# A minibinder against a Cryobacterium DNA-binding protein

Our starting design was a 72-residue minibinder with three helices, set against a DNA-binding protein from Cryobacterium, or possibly one domain of it. Every structure and outcome here was predicted by computer, and none was tested at the bench.

The target: MQATQDAWVRIEVEFGLLTSSQVAEVLGAKPSNRMLASRKHAAHLIAGLIRRNAVLYPGFQFDRVHGTILPLMARLIGLAVANGWTEHDLLLWLCGPTTSFEEEDRPVDHFHDPDSVIAAATNEFETQW

The starting design: MRRKYSKRFYYLLGMIYYHEIAKAMGVPAKFEPKDIRMLFELAEYMIENNLSEEEYYEIAKEVLTKRFKELQ

Computed backbone of the complex, before any changes:
Amino acid sequence: MQATQDAWVRIEVEFGLLTSSQVAEVLGAKPSNRMLASRKHAAHLIAGLIRRNAVLYPGFQFDRVHGTILPLMARLIGLAVANGWTEHDLLLWLCGPTTSFEEEDRPVDHFHDPDSVIAAATNEFETQW
Amino acid sequence: MRRKYSKRFYYLLGMIYYHEIAKAMGVPAKFEPKDIRMLFELAEYMIENNLSEEEYYEIAKEVLTKRFKELQ
Repeated sequence: MQATQDAWVRIEVEFGLLTSSQVAEVLGAKPSNRMLASRKHAAHLIAGLIRRNAVLYPGFQFDRVHGTILPLMARLIGLAVANGWTEHDLLLWLCGPTTSFEEEDRPVDHFHDPDSVIAAATNEFETQW
Repeated sequence: MRRKYSKRFYYLLGMIYYHEIAKAMGVPAKFEPKDIRMLFELAEYMIENNLSEEEYYEIAKEVLTKRFKELQ
């Protein structure tokens, strides 16, 4: 089994990987409006990954109560792009442990405090490799 | 380089492996500076030696298991 595929399976199991139709539904549009997700993705408003010949969108990016994309995502993607991080790098970072949080928490576990996630991303993404 | 993913990607994947293996062994996954250097070097080794992802996982598992046994 490829290690990359296993990482995406972990995200799918824990958070879900939404299809374009499911993203449209979450955002209050008809499921047939599949272009909505691709437009948001192209505009750097959500991150996606390729699995089973489709672009799928991890579920942690959405506020299902209000039918919106978390504003934190555009901030994170902007930082990633500015620092040469791919969207796949960003997704792994969000879902893995990091030195920026104590007790081995993941950035995604701190989404209730978006400024702390941005502070961690700023510090880590701007570090030269 | 024709590899789809960068050294950074595999470093981040190694951080996930670190956490998972530490959890499986009942060891706190507290990152010491040497652990961070080890994960960085492992990702570099993956790229420099053109390992398959399966080879990378098996080497990472072996290295981390040995490291965590030293901590017990």

Helix 1 of the binder lay across the target, with Phe9 and Leu12 against a largely hydrophobic patch that included the target's Trp8, Trp85, Leu92 and Trp93. The binder's Arg8 and Glu20 formed salt bridges with the target's Asp89 and Arg10, respectively. Its Phe31 rested on the target's loop around Pro97, Phe40 met the target's Trp129, and Glu53 reached the start of the target's chain.

Every substitution was made in the binder, and each mutant was compared with the working design, the best one up to that point.

## Around the target's first helix

The Tyr10Ala mutant was predicted to leave the binder about as able to bind the target. The tyrosine, on helix 1, had only grazed the target's Thr4, and alanine made no lasting contact, so the ring probably contributed little. We kept the starting design.

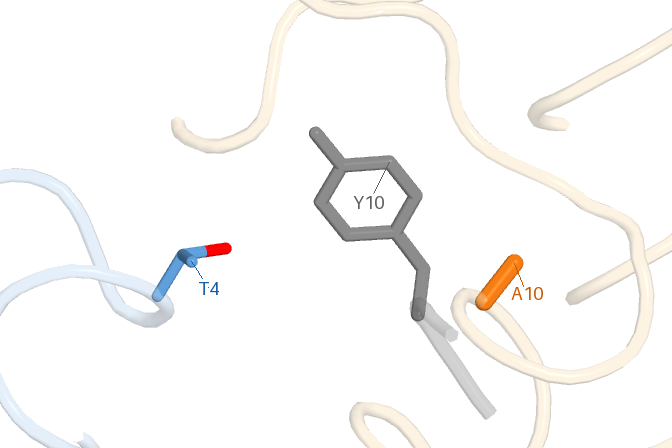
Tyr10Ala beside the target's Thr4, with the old side chain in gray, the new one in orange and target residues in blue. In every panel, a dashed line is a polar contact in that particular model; a bond that most other predictions lack is treated as absent in the text.

For Ala29Leu + Phe40Tyr + Glu53Lys, the computed consequence was much worse binding. The pose shifted, loop position 29 lost its backbone hydrogen bond to the target's Glu104, and position 40 left the target's Trp129. Lys53 traded hydrogen bonds at the target's Ala3 and Thr4 for a salt bridge with Asp6, while approaching the like-charged Arg10. Any of these changes could have contributed.

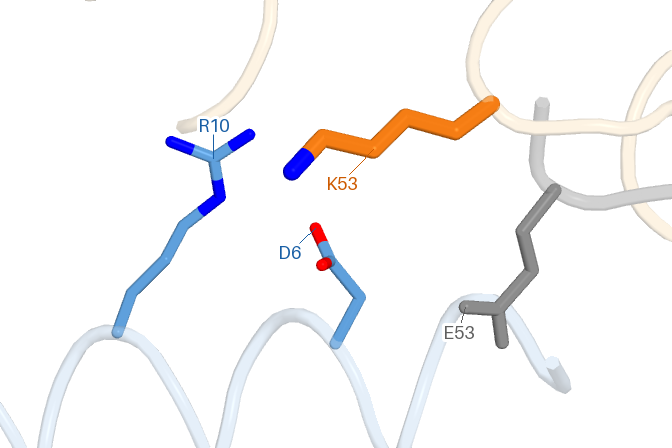
Glu53Lys near the target's Asp6 and Arg10, with the old binder laid onto the new pose.

After Leu13Val, the binder was expected to bind as before. Leucine, on helix 1, had packed against the target's Ala3, whereas the shorter valine only brushed Ala3 and Leu92. A smaller hydrophobic residue seemed adequate here, but it was not adopted.

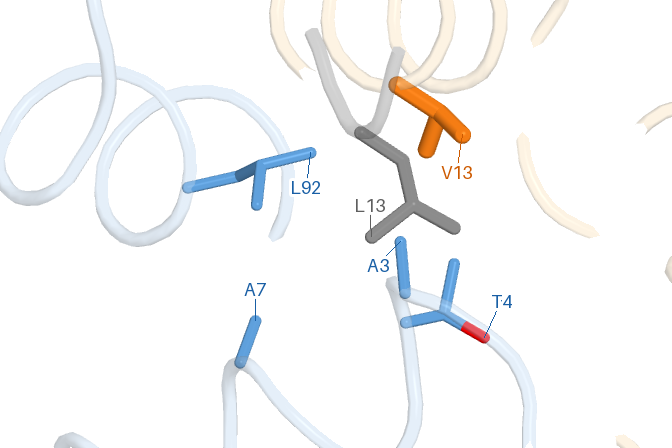
Leu13Val with the target's Ala3, Thr4, Ala7 and Leu92.

With Glu53Gln, the complex was predicted to form far less readily, and no reliable binding arrangement emerged. Glu53, on helix 3, had hydrogen-bonded to the target's Thr4 and to the backbone of Ala3 and Thr4. The first turn of a helix exposes backbone NH groups that suit a negatively charged acceptor. Glutamine is nearly the same size but neutral, which suggested that the carboxylate itself mattered.

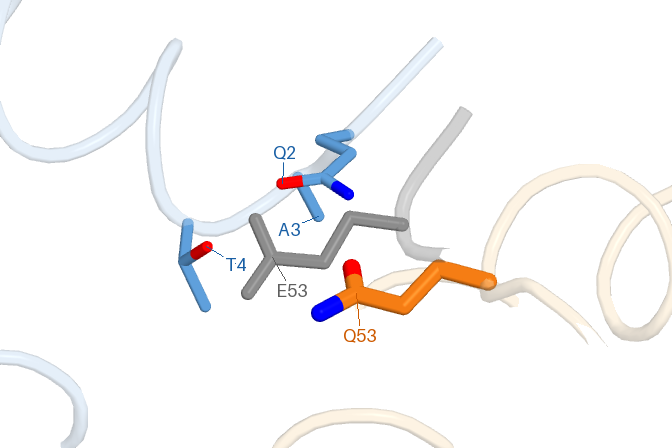
Glu53Gln at the target's Gln2, Ala3 and Thr4.

Given Arg8Trp + Phe9Thr + Glu53His, the mutant was expected to fall far short of the working design in binding. It could not be placed on the target with confidence. Gone were the arginine that paired with the target's Asp89 and hydrogen-bonded to the Gly84 backbone, the ring against Trp8, His88 and Leu92, and the carboxylate at position 53. The previous mutant suggested that losing the carboxylate might have been enough, so this said little about the other positions.

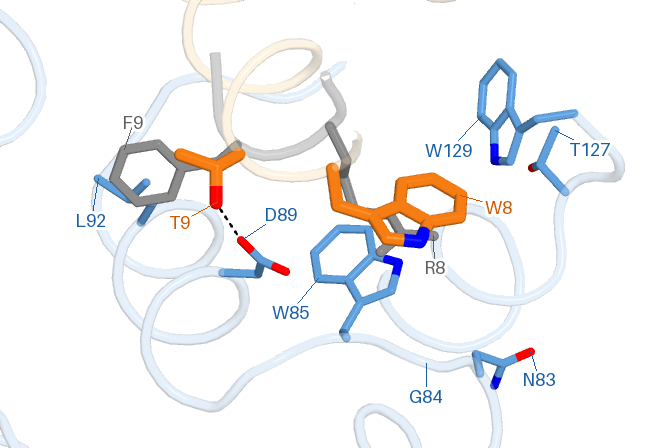
Arg8Trp + Phe9Thr near the target's Gly84, Trp85, Asp89, Leu92 and Trp129.

## The flanks at Arg10, Pro97 and Trp129

His19Asp + Glu20Asp + Tyr57Glu was predicted to leave the binder better able to bind, and this became the working design. On helix 1, Asp19 still lay against the target's Pro97, and Asp20 kept the salt bridge to Arg10. The binder's Phe31 gained contact with the target's Glu104. On helix 3, Glu57 replaced a tyrosine with no stable contact and sat near the target's Asp6, a like charge. These contacts did not readily explain the gain, and no substitution could be singled out.

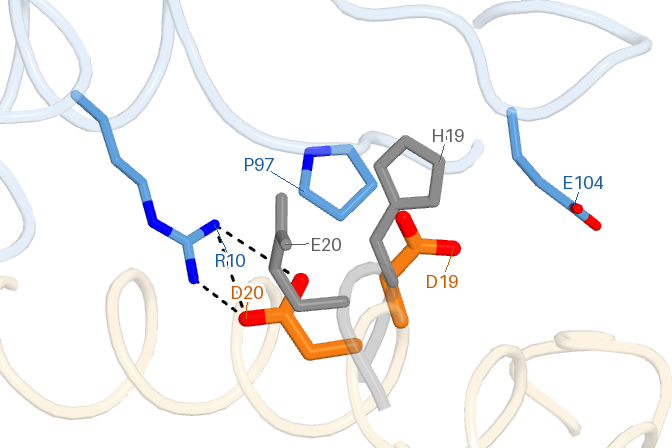
His19Asp + Glu20Asp with the target's Arg10, Pro97 and Glu104.

For Phe9Met + Phe31Trp, the modelled result was a steep decline in binding. Met9 kept the target's Trp8, His88 and Leu92 but lost Thr4, while Trp31 touched the same target loop residues as before. A flexible chain may have filled the patch less well, or the larger ring may have fitted poorly. This mutant could not separate those possibilities.

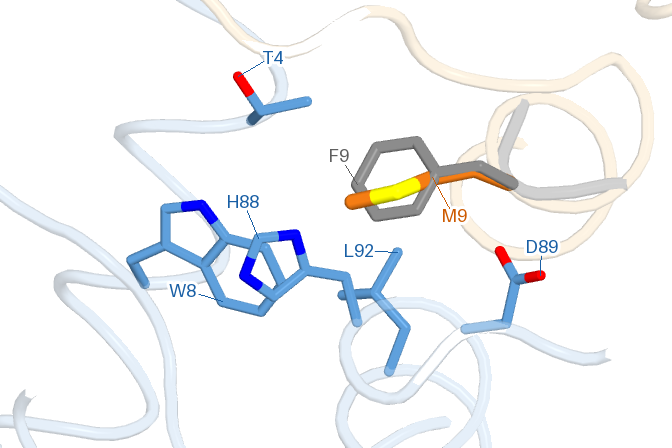
Phe9Met among the target's Thr4, Trp8, His88, Asp89 and Leu92.

After Phe40Met + Ala60Leu, the binder was predicted to bind more tightly, and we carried both forward. Met40, on helix 2, lay against the target's Trp129 as phenylalanine had, while position 60 on helix 3 had no persistent target contact before or after. The binder's Tyr17 now reached the target's Ala3, and Glu57 no longer sat close to Asp6. Leucine may have adjusted the binder's own packing, but its effect could not be separated from methionine's.

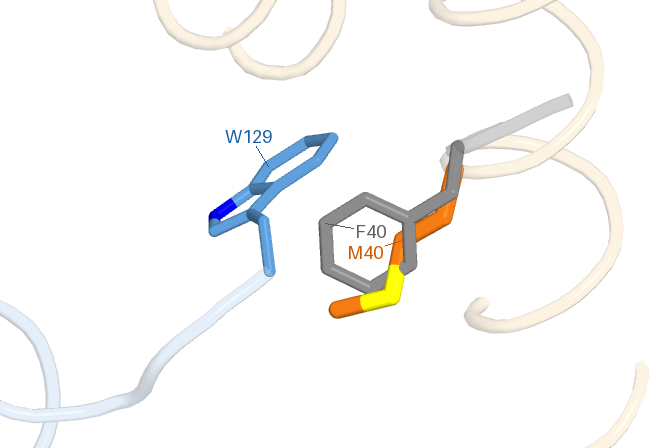
Phe40Met against the target's Trp129.

With Lys7Arg, the complex was expected to form about as readily, so the working design stood. Both side chains reached from helix 1 to the target's Trp129. Each is long and positively charged, and apparently either could lie against that ring.

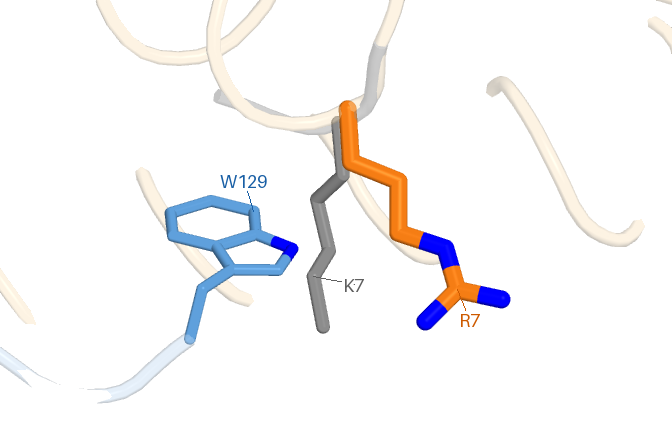
Lys7Arg beside the target's Trp129.

## Along helices 1 and 3

Given Leu12Ile, the mutant was expected to roughly equal the working design in binding, and it was not kept. Isoleucine met the same target residues, Trp85, Asp89, Leu92 and Trp93, and the binder's Tyr5 gained a hydrogen bond to the target's Trp8. The patch seemed to accept either branching pattern in a hydrophobic side chain of this size.

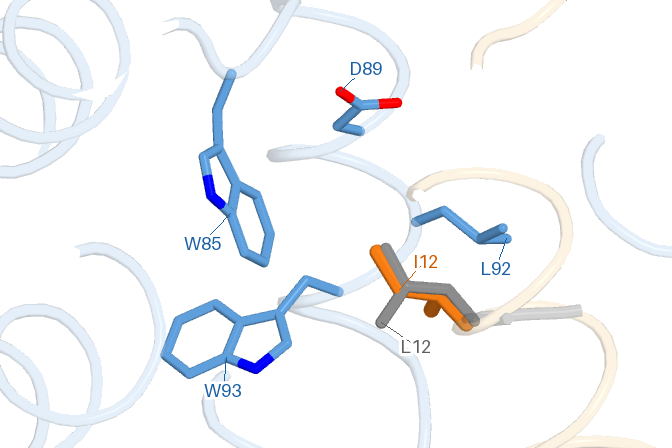
Leu12Ile against the target's Trp85, Asp89, Leu92 and Trp93.

Tyr11Leu + Leu13Ser was predicted to leave the binder less able to bind. Leu11 still touched the target's Trp129, but Ser13 lost Ala3 and scarcely reached Leu92. The binder's Met15 and Tyr17 also lost their contacts with the target's Pro97 and Ala3, respectively. Since valine had been tolerated at position 13, serine may have been too small or polar, although losing the ring at position 11 could also have mattered.

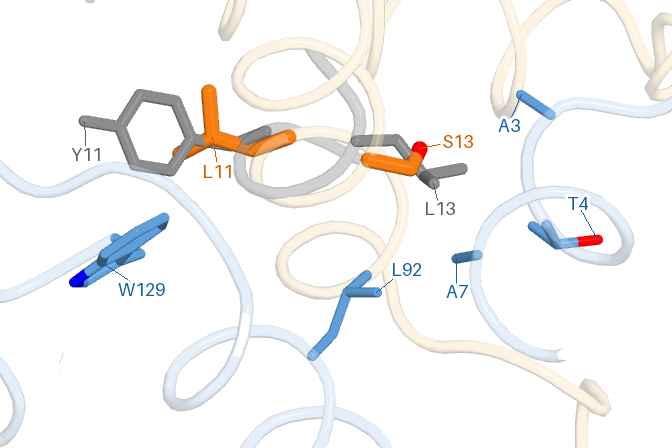
Tyr11Leu + Leu13Ser with the target's Ala3, Thr4, Leu92 and Trp129.

For Lys61Met, the prediction was that binding held. Neither side chain at this helix 3 position stayed in contact with the target. The binder's nearby Glu57 picked up contacts with the target's Gln2 and Ala3, but these brought no evident advantage, and we retained lysine.

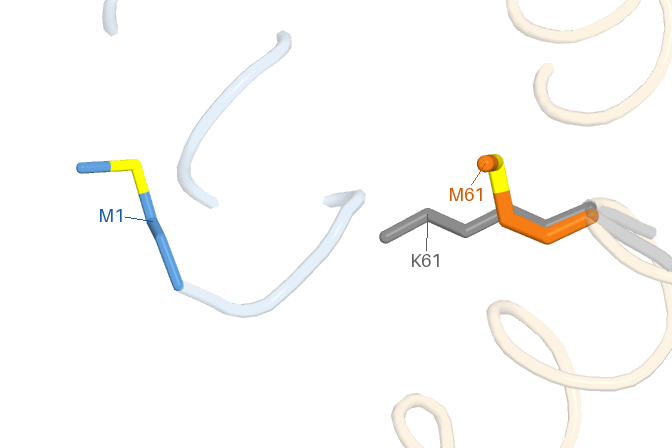
Lys61Met near the target's Met1.

## The target's loop around Pro97

After Phe31Ile, the binder was predicted to bind far more loosely, with no dependable placement on the target. Phenylalanine had reached from a binder loop to the target's Pro97 and Thr99. Aromatic rings stack well on proline, and the smaller, branched isoleucine probably could not supply that flat surface. The earlier tryptophan mutant cautioned that not every ring need suit this site.

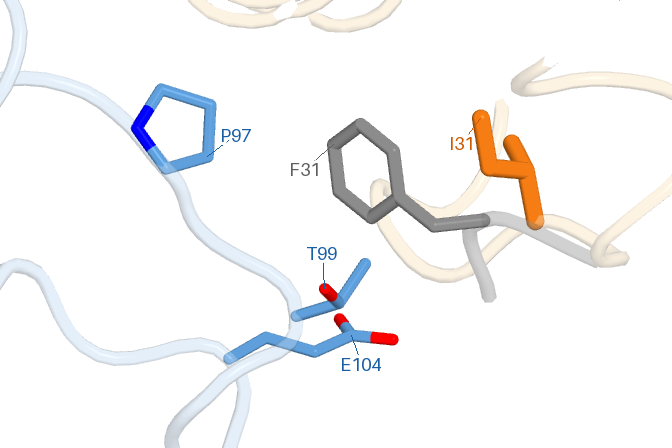
Phe31Ile laid onto the earlier design's pose, beside the target's Pro97, Thr99 and Glu104.

With Met15Arg, the complex was predicted to form more readily, and this became the working design. Methionine, on helix 1, had simply packed on the target's Pro97. Arginine lay along both Gly96 and Pro97 and hydrogen-bonded to the Pro97 backbone. The binder's Ile16, Lys30 and Phe31 also gained contacts, with the target's Cys95, Glu102 backbone and Thr98, respectively. A long side chain ending in hydrogen-bond donors plausibly suited a loop with exposed carbonyls.

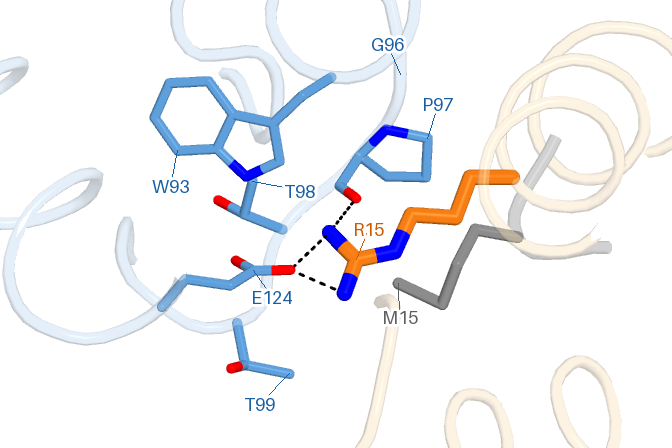
Met15Arg near the target's Trp93, Gly96, Pro97 and Thr98.

Given Ile36His, the mutant was expected to bind far less well than the working design. No convincing complex was found. Ile36, on helix 2, had only skimmed the target's Thr99, so its contacts did not explain the loss. Perhaps a polar ring disturbed the binder's own packing.

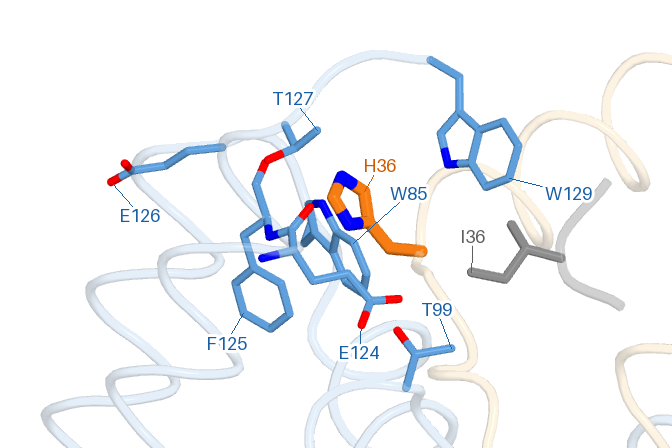
Ile36His laid onto the earlier design's pose, near the target's Thr99, Phe125 and Trp129.

## The face of helix 1

Leu12Tyr + Leu13His + Ile16Ser was predicted to leave the binder much less able to bind, again without a trustworthy pose. The original aliphatic residues had covered a target surface including Ala3, Trp85, Leu92, Trp93 and Cys95. Bulkier polar rings and a small hydroxyl side chain probably matched it poorly, though their individual effects remained unknown.

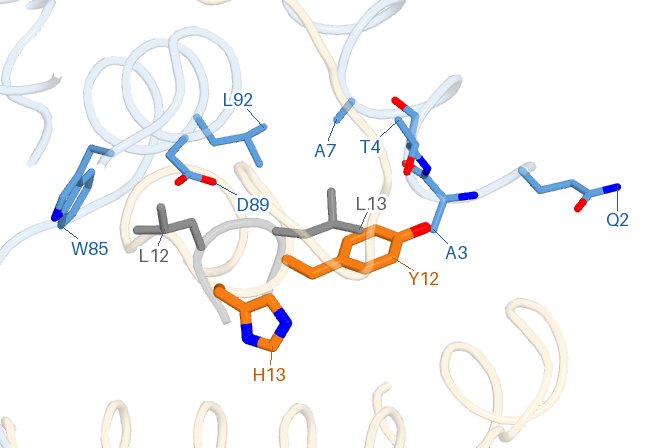
Leu12Tyr + Leu13His laid onto the earlier design's pose, near the target's Ala3, Trp85, Asp89 and Leu92.

For Arg15Leu + Asp19His + Met40Tyr, computed binding worsened sharply. Leu15 hardly reached the target's Pro97 and could not replace arginine's hydrogen bond, and the neighboring contacts that had arrived with arginine disappeared. His19 gained a hydrogen bond to the target's Glu104, and Tyr40 stayed on Trp129. Losing arginine was a plausible cause, though it was not isolated here.

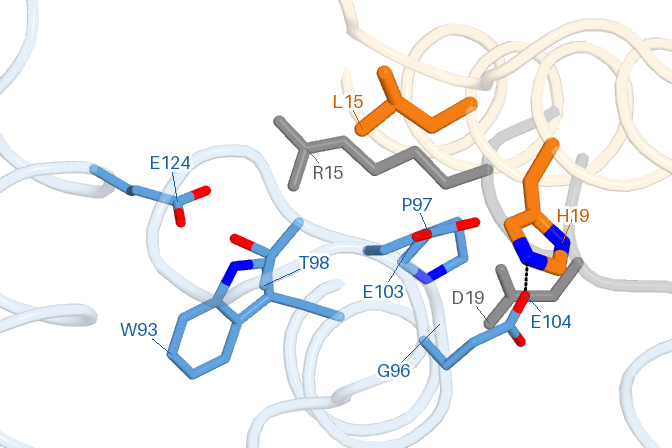
Arg15Leu + Asp19His near the target's Gly96, Pro97 and Glu104.

After Phe9Tyr + Arg15Leu + Asp19His, the binder was expected to bind much more weakly. Tyr9 hydrogen-bonded to the target's Thr4 but lost Trp8. His19 stayed against the target's Pro97, while Leu15 again only grazed it. The substitutions shared with the previous mutant may have driven both losses, so the cost of tyrosine was unclear.

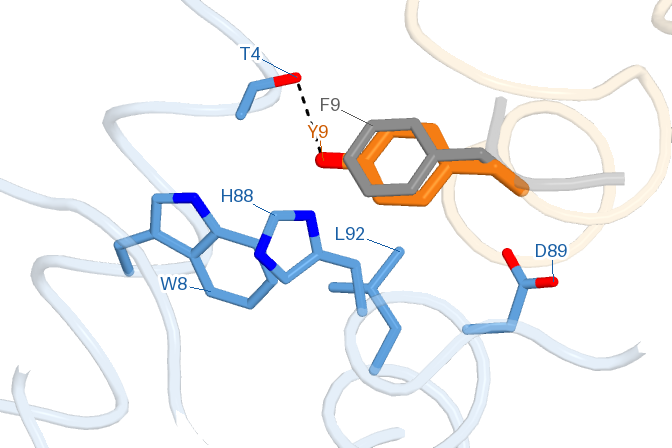
Phe9Tyr among the target's Thr4, Trp8, His88, Asp89 and Leu92.

## The whole interface

The best design overall carried Met15Arg + His19Asp + Glu20Asp + Phe40Met + Tyr57Glu + Ala60Leu. It was predicted to bind far better than the starting design, with a confidently modelled interface.

Its sequence: MRRKYSKRFYYLLGRIYYDDIAKAMGVPAKFEPKDIRMLMELAEYMIENNLSEEEYEEILKEVLTKRFKELQ

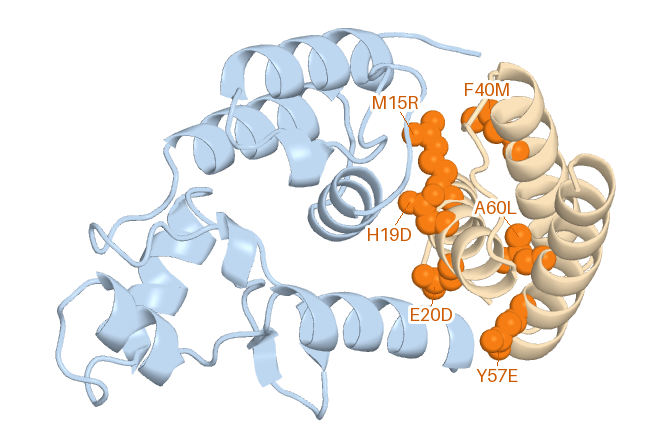
The final complex, with the target in pale blue, the binder in pale orange and side chains that differ from the start as orange spheres.

So what did this target want? The clearest evidence came from single substitutions. The predictions favored glutamate at binder position 53 for the start of the target's first helix, and arginine at 15 and phenylalanine at 31 for the loop around Pro97. They also favored keeping isoleucine at 36, despite its slight contact.

On the hydrophobic patch, the predictions favored leucine or isoleucine at binder position 12 and leucine or valine at 13. Phe9, Ile16 and the Arg8 salt bridge to the target's Asp89 also carried the modelled interface, although they were changed only in combinations. Asp19, Asp20 and Met40 suited the flanks, but their benefits were likewise seen only in groups. Positions 7, 10 and 61 tolerated the replacements tried.

The predictions argued against removing the charge at 53, giving up the ring at 31, putting histidine at 36, or making the hydrophobic face of helix 1 polar. They also argued against counting on a new hydrogen bond to repay the loss of established contacts.